# Mutational analysis of a minibinder against a polyketide cyclase family protein

The target is a polyketide cyclase/dehydrase/lipid transport protein from Promicromonosporaceae.

Target sequence: MSGASTSGSGASGGNSSGPRRYRDVRAIPVGAPPEAVWRAVLDQVEVLGRPSWYVWLIGCRDRRAEGPRPLRPGSVVPGFRVTAADPPARLVLDGVHRFSVYTLTFLLLPDDDGGTRLEAHTDATFPGVLGAVYRLLVIDSGIHKIATRSIVTRVRRRTGPATG

Starting binder sequence: DEEEEEEEELKRELPRPLRIFVRVAEILIRLARRLLRRGEDDPDGGEGSEEVRRIIFDMFVIYASFAGEIIYVIRQLQ

Predicted structure:
């Protein structure tokens, strides 16, 4: 039961990786230049973190905020580690816990009007039967899409005009 | 305002995951009871009883992770 072998039905090669992959892209326009959106993304990433009880319970590799600031490769927030930072265009975070291996990528693409197209890319796999159950409840229920949309919306809010 | 409309849309989408959350809790409670009864029916207790406890713990962790995502979203909409 602990092996990586197939269950014995006439399966094709590569059964362990293909269609169990979840990919999602959320994109919004932001009326601020990429440099301002970059700062807002960094600030929002600092508050992506979940409570410490959740992080420990679910078995996240990356459990508490540490590492260099401003965020760059090697920086950690609860649940995520930065693996690439190309300011002001691209920030890549990855993570792993008991039920999922995942990557969150922010892309900041300049628009013609001086604004920015902010994209949040999610790429995740859910190994094993428990991973599939986790995916069903967390992804297929719709709650993850709501969470991702709220993240990009809050980045945009951080760039909104301040009075004064 | 566009931001307020987006937040209202997100709030309208939230009841579905909440209904699933409640229904899943009922299913998990019933399943845990069935698994615990099987564990009690195996009085030698060894590998079978520990496996049942592990499965129940993993089910609880997955459910708690679902709760954690819901709590996170609710906080973001406040």
């Amino acid at each position: 039961m602990s092996g990586a072998s197939t269950s014995g039905s006439g399966a094709s090669g590569g059964n362990s990786s293909g269609p169990r992959r979840y990919r999602d892209v959320r994109a919004i326009p932001v009326g601020a230049p990429p440099e301002a959106v970059w700062r807002a993304v960094l600030d929002q990433v600092e508050v992506l973190g979940r409570p410490s009880w959740y992080v420990w319970l679910i078995g996240c590799r990356d459990r508490r905020a540490e590492g260099p600031r401003p965020l760059r490769p090697g920086s950690v927030v609860p649940g995520f580690r930065v693996t690439a930072a190309d300011p002001p265009a691209r920030l890549v975070l990855d993570g792993v816990h008991r039920f999922s291996v995942y990557t969150l990528t922010f892309l900041l693409l300049p628009d013609d009007d001086g604004g920015t197209r902010l994209e949040a890319h999610t790429d995740a796999t859910f190994p094993g039967v428990l991973g599939a159950v986790y995916r069903l409840l967390v992804i297929d229920s719709g709650i993850h899409k709501i969470a991702t949309r709220s993240i990009v919306t809050r980045v945009r809010r951080r760039t909104g005009p301040a009075t004064g | 305002d566009e931001e307020e409309e987006e937040e209202e849309e997100l709030k309208r989408e939230l009841p579905r995951p909440l209904r699933i959350f409640v229904r899943v809790a009922e299913i998990l409670i019933r399943l845990a009871r069935r698994l615990l009864r099987r564990g009690e029916d195996d009085p030698d207790g060894g590998e079978g009883s520990e496996e049942v406890r592990r499965i129940i713990f993993d089910m609880f962790v997955i459910y708690a992770s679902f709760a954690g995502e819901i709590i996170y979203v609710i906080r973001q909409l406040q």

All structures and effects on binding described here are computed predictions, not measurements.

## Trial 1. E3->Q and Y72->F

With E3->Q and Y72->F, the predicted affinity of the binder for the target rises. On the binder's first helix, E3 only grazes target R156 and R157, whereas Q3 hydrogen-bonds to R156 and the T153 backbone and rests against R157. On the second helix, Y72 contacts target A147, while F72 also reaches L48, R50 and I151. Removing the hydroxyl plausibly suits this largely nonpolar patch, although neither mutation can be credited alone. Both enter the baseline, the best design so far.

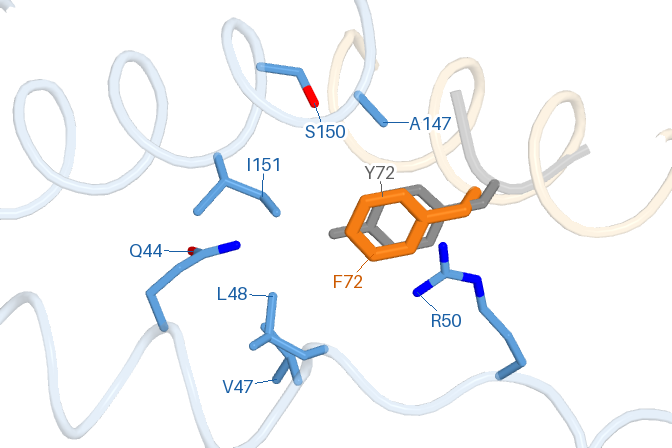
Y72->F near target L48, R50, A147 and I151, with the old side chain in gray, the new one in orange and target residues in blue. In every panel, a dashed line is a polar contact in that particular model; the description keeps to bonds found in a majority of the models.

## Trial 2. E13->K

The E13->K variant looks like a much worse binder than the baseline in the prediction. In the first helix, E13 lies against target I146 and forms a salt bridge with R149. The lysine variant cannot be placed reliably on the target, probably because an attractive charge pair becomes a repulsive one. E13 is retained.

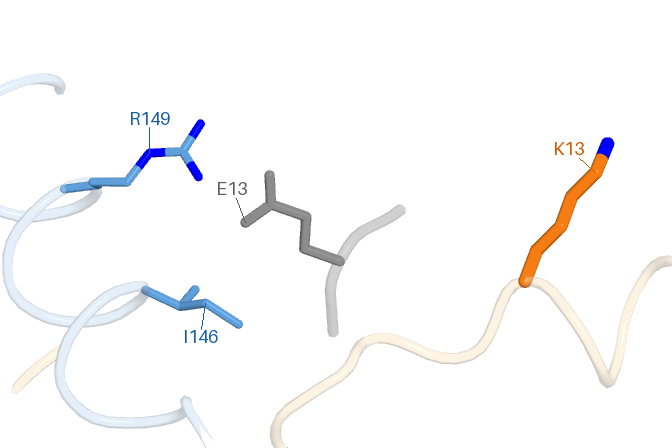
E13->K, overlaid on the earlier pose, beside target I146 and R149.

## Trial 3. E69->A

E69->A is predicted to make binding far weaker. From the second helix, E69 pairs with target R50 and contacts V138 and I143. Alanine lacks both the charge and the reach for this role, which may explain why no dependable complex emerges. The baseline stands.

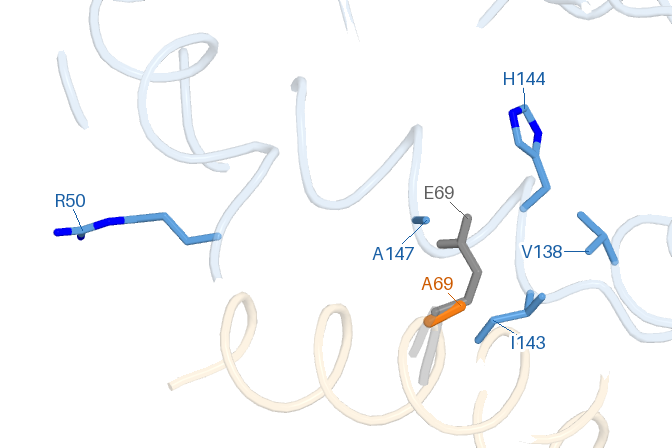
E69->A beside target R50, V138 and I143.

## Trial 4. Q3->D, R16->F and A67->G

The binder with Q3->D, R16->F and A67->G is a much weaker predicted hit than the baseline, and its placement is uncertain. The mutations alter the side chain facing target R156, remove the arginine that hydrogen-bonds to the target's S141 backbone, and put a flexible glycine in the second helix, at a site with no persistent target contact. This trial cannot separate their effects, and none is kept.

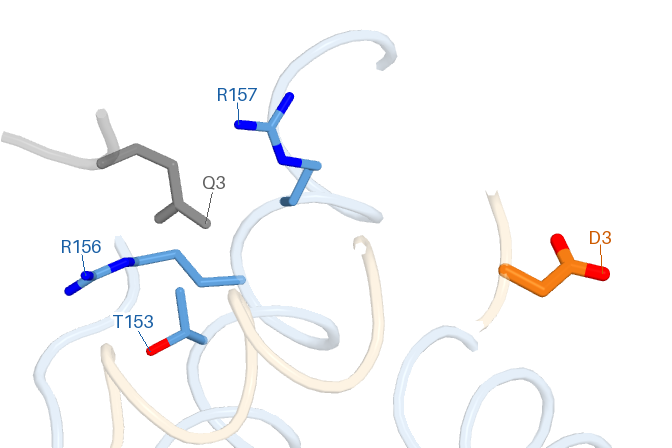
Q3->D, overlaid on the earlier pose, beside target T153, R156 and R157.

## Trial 5. F66->V

For the F66->V variant, computed affinity relative to the baseline falls sharply. F66, in the second helix, covers target L137, S141 and I143. Valine is also hydrophobic but probably too short to span these residues, and the model finds no convincing binding mode. F66 stays.

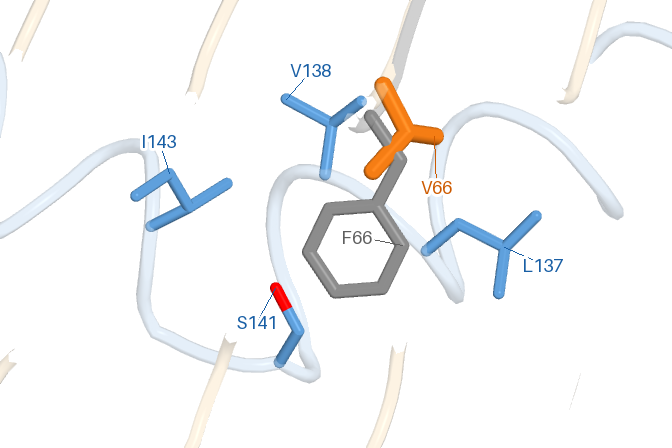
F66->V beside target L137, V138, S141 and I143.

## Trial 6. Q3->D

With Q3->D alone, the predicted verdict on binding is an improvement. Aspartate exchanges the glutamine's hydrogen bonds for a salt bridge with target R156, while lying against T153 and R157. Binder E2 also pairs with R156, and E6 switches from R156 to target R149, which binder E9 releases. A short acidic side chain appears to suit this arginine-rich surface, and D3 joins the baseline. The loss in trial 4 therefore probably involves R16->F, A67->G or both.

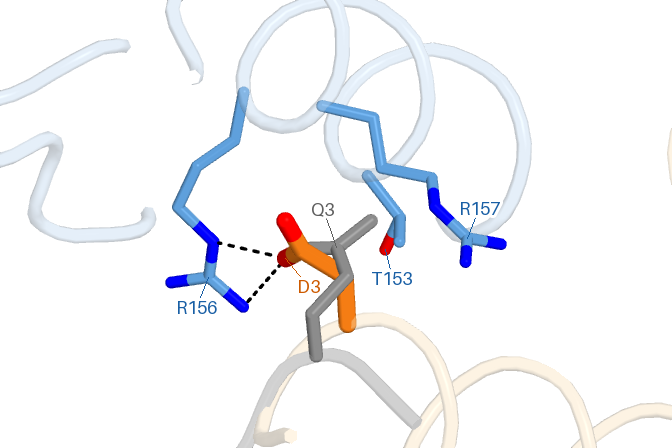
Q3->D beside target T153, R156 and R157.

## Trial 7. L77->V

With L77->V, predicted affinity drops steeply. Both residues, near the binder's C-terminus, only brush target S150. Elsewhere, binder E9 regains its salt bridge with target R149, and binder E7 loses contact with T153. These small shifts do not explain so large an effect. Leucine is retained.

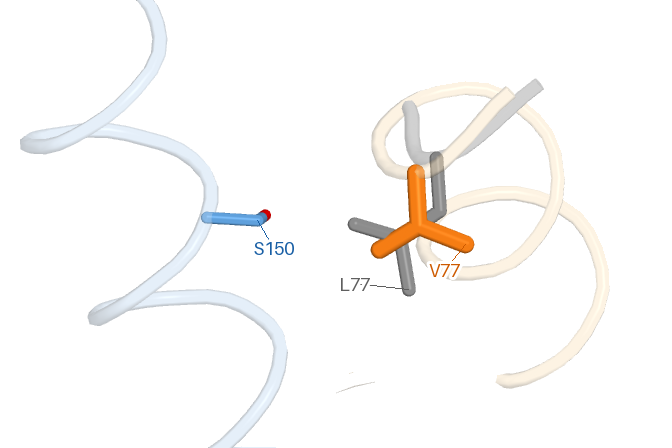
L77->V beside target S150.

## Trial 8. D3->Q, L10->E and Q76->G

The variant carrying D3->Q, L10->E and Q76->G looks like a far poorer binder in the model, which gives it no reliable orientation. Q3 undoes the preceding gain, and G76 removes a side chain lying loosely near target Q44, S150 and R154. E10 places a charge where leucine nestles against target I146, R149 and S150. Losing that nonpolar packing is a plausible cause, but it is not isolated. The baseline is unchanged.

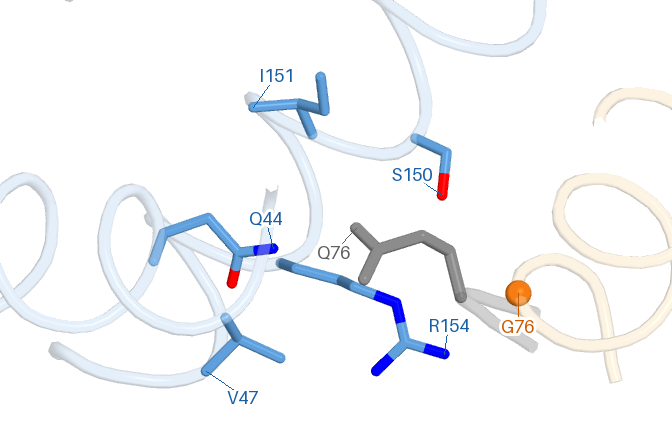
Q76->G near target Q44, V47, S150, I151 and R154.

## Trial 9. D3->N, E13->S and F66->P

Together, D3->N, E13->S and F66->P make predicted binding much weaker, leaving no credible complex. The first two remove the charges that pair with target R156 and R149. Proline removes the ring covering target L137 and I143 and probably distorts the second helix. The result is consistent with trials 2 and 5, and all three mutations are discarded.

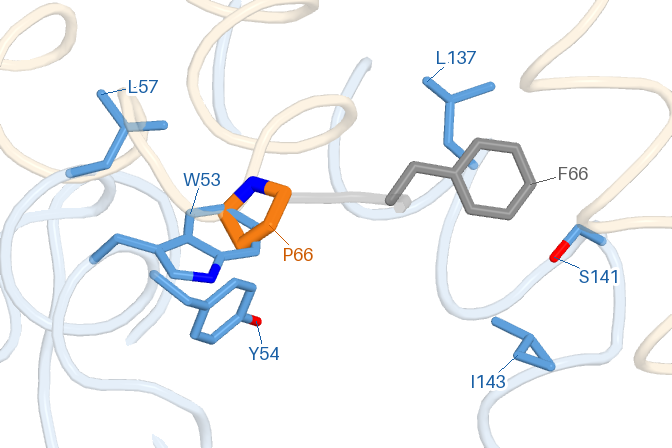
F66->P, overlaid on the earlier pose, near target L137, S141 and I143.

## Trial 10. E7->S, A64->I and A67->G

The binder with E7->S, A64->I and A67->G is predicted to be a far weaker hit, with no well-defined position on the target. Serine cannot reproduce the salt bridges from E7 to target R154 and R157. Isoleucine adds bulk where A64 skims target Y54 and L57, and G67 may again loosen the helix. Any of these could contribute, and none is carried forward.

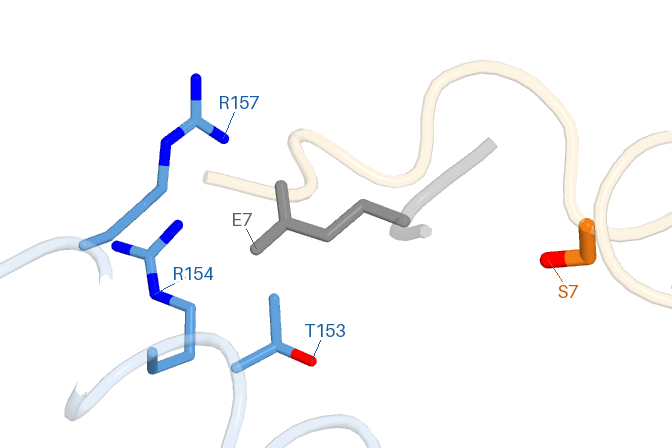
E7->S, overlaid on the earlier pose, beside target T153, R154 and R157.

## Trial 11. G68->H and E69->N

For the variant with G68->H and E69->N, modelled affinity falls well below the baseline. G68 makes only marginal contact with target R50 and Y54, whereas H68 settles against Y54. N69 still touches target I143 but loses the salt bridge to R50. Alongside trial 3, this suggests that position 69 needs its negative charge, although the histidine may contribute. Neither mutation is kept.

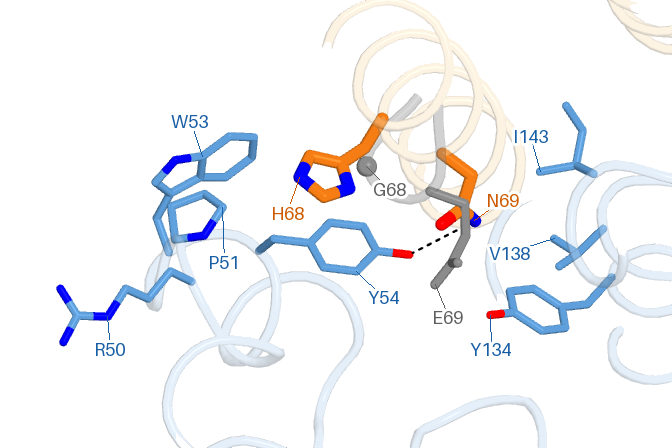
G68->H and E69->N near target R50, Y54 and I143.

## Trial 12. I27->V and G68->H

For I27->V with G68->H, the predicted verdict is much worse binding. H68 now contacts target R50, P51 and Y54, while neither residue at binder position 27 consistently touches the target. Further away, binder E2 loses packing with target R156, and binder E7 with T153 and R157. The smaller valine might disturb the binder's own packing, but the contacts offer no clear explanation. The baseline stands.

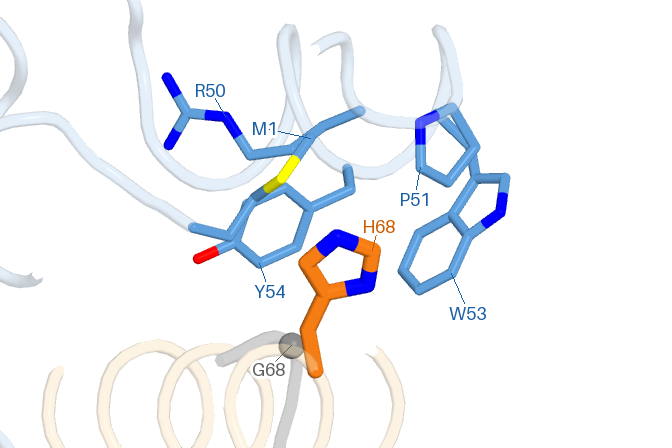
G68->H beside target R50, P51, W53 and Y54.

## Trial 13. D3->N, A64->G and I71->L

With D3->N, A64->G and I71->L, predicted affinity stays about where it was. N3 keeps the aspartate's contacts with target T153, R156 and R157, with a hydrogen bond replacing the salt bridge. G64 remains at the fringe of target Y54, and binder position 71 stays clear of the interface. A short neutral side chain thus seems acceptable at position 3 in this combination. The baseline is kept.

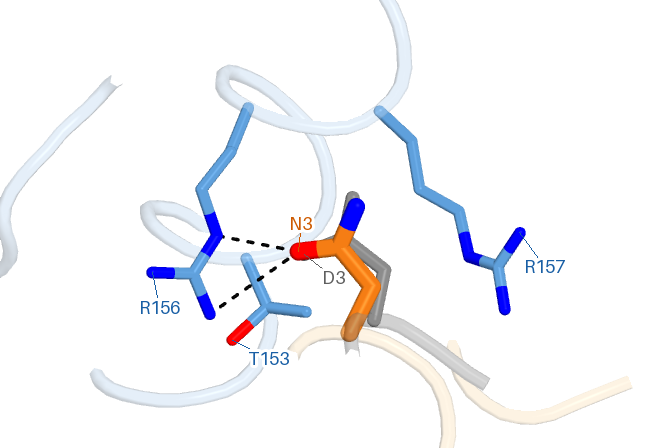
D3->N beside target T153, R156 and R157.

## Trial 14. E9->S, V61->A and G68->H

The variant with E9->S, V61->A and G68->H looks like a better binder than the baseline in the prediction. S9, like E9, scarcely reaches target R149, and A61 preserves the valine's contacts with target L57 and F99. H68 fills out the former glycine site, meeting target R50, P51, W53 and Y54. Binder F60 also gains contact with target L57, and binder S65 hydrogen-bonds to Y54.

The smaller residue at 61 may let the second helix sit more snugly. However, no mutation is isolated, and H68 also occurs in two much poorer variants, so any benefit from it seems to depend on context. All three enter the baseline.

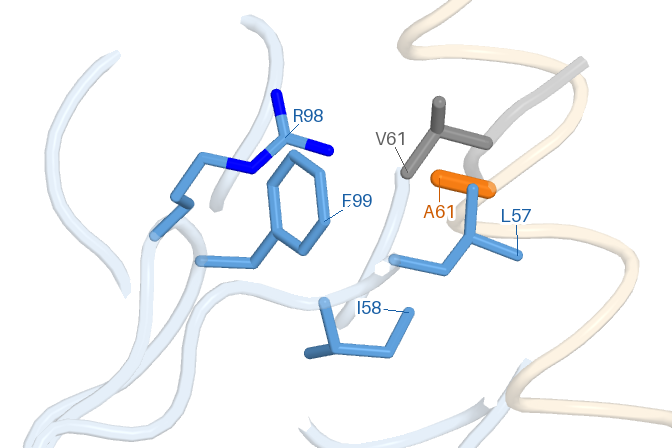
V61->A near target L57, I58, R98 and F99.

## Trial 15. V24->K, D58->Y and S65->R

V24->K, D58->Y and S65->R are together expected to weaken binding greatly, and the complex is no longer modelled with confidence. Lysine puts a charge where valine meets target L137, and tyrosine removes a salt bridge to target R98. Arginine probably crowds the space where S65 hydrogen-bonds to target Y54 and contacts I58 and Y134. Their separate costs are unknown, and the baseline is retained.

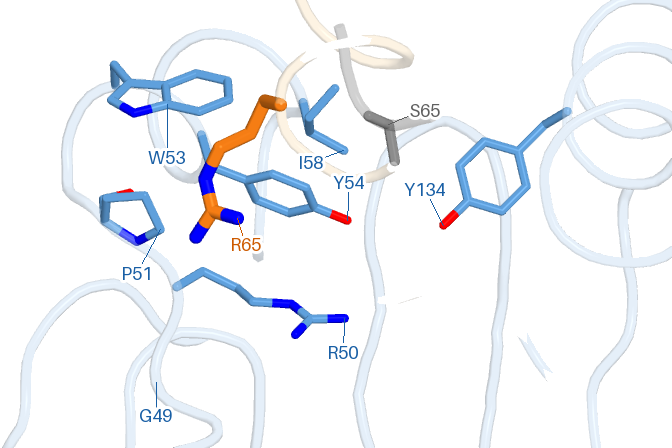
S65->R, overlaid on the earlier pose, near target R50, Y54, I58 and Y134.

## Trial 16. E7->V, F57->L and D58->E

The binder with E7->V, F57->L and D58->E is a much weaker predicted hit and lacks a trustworthy placement. Valine cannot pair with target R154 and R157, and leucine offers target L57 less surface than phenylalanine does. Glutamate preserves the charge facing target R98, but its length may fit poorly beside F99 and L130. Losing E7 is a reasonable suspect, as in trial 10, but is not tested alone. None is kept.

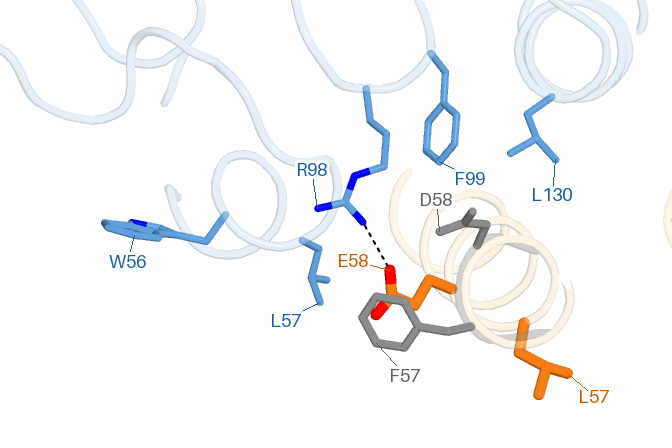
F57->L and D58->E near target L57, R98, F99 and L130.

## The resulting design and the target's preferences

The best design is that of trial 14, which carries E3->D, E9->S, V61->A, G68->H and Y72->F relative to the start. Its interface is modelled with confidence, and it is predicted to bind far better than the starting design.

Final binder sequence: DEDEEEEESLKRELPRPLRIFVRVAEILIRLARRLLRRGEDDPDGGEGSEEVRRIIFDMFAIYASFAHEIIFVIRQLQ

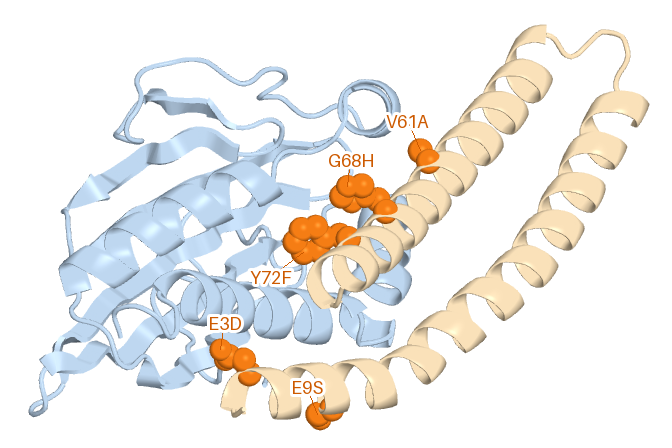
The final complex, with the target in pale blue, the binder in pale orange and side chains that differ from the start as orange spheres.

The predictions favor acidic side chains opposite the target's arginines. Single mutations support binder D3 at R156, E13 at R149 and E69 at R50. Evidence for binder E7 at R154 and R157, and for D58 at R98, comes only from combined mutations.

They also favor nonpolar packing between these charge pairs. A large ring at binder position 66, covering target L137 and I143, has the clearest support. The best design also places L10 against target I146, V24 against L137, F57 against L57, and F72 against L48, A147 and I151. Small residues fit at binder positions 61 and 65, while histidine at 68 is favored only alongside S9 and A61.

The changes to avoid, on these predictions, are reversing the charge at binder position 13, removing it at 69, shrinking F66 and replacing L77 with valine. Charges at nonpolar contacts, bulk at position 65, proline at 66 and glycine at 67 also appear unfavorable, although each occurs only with other mutations.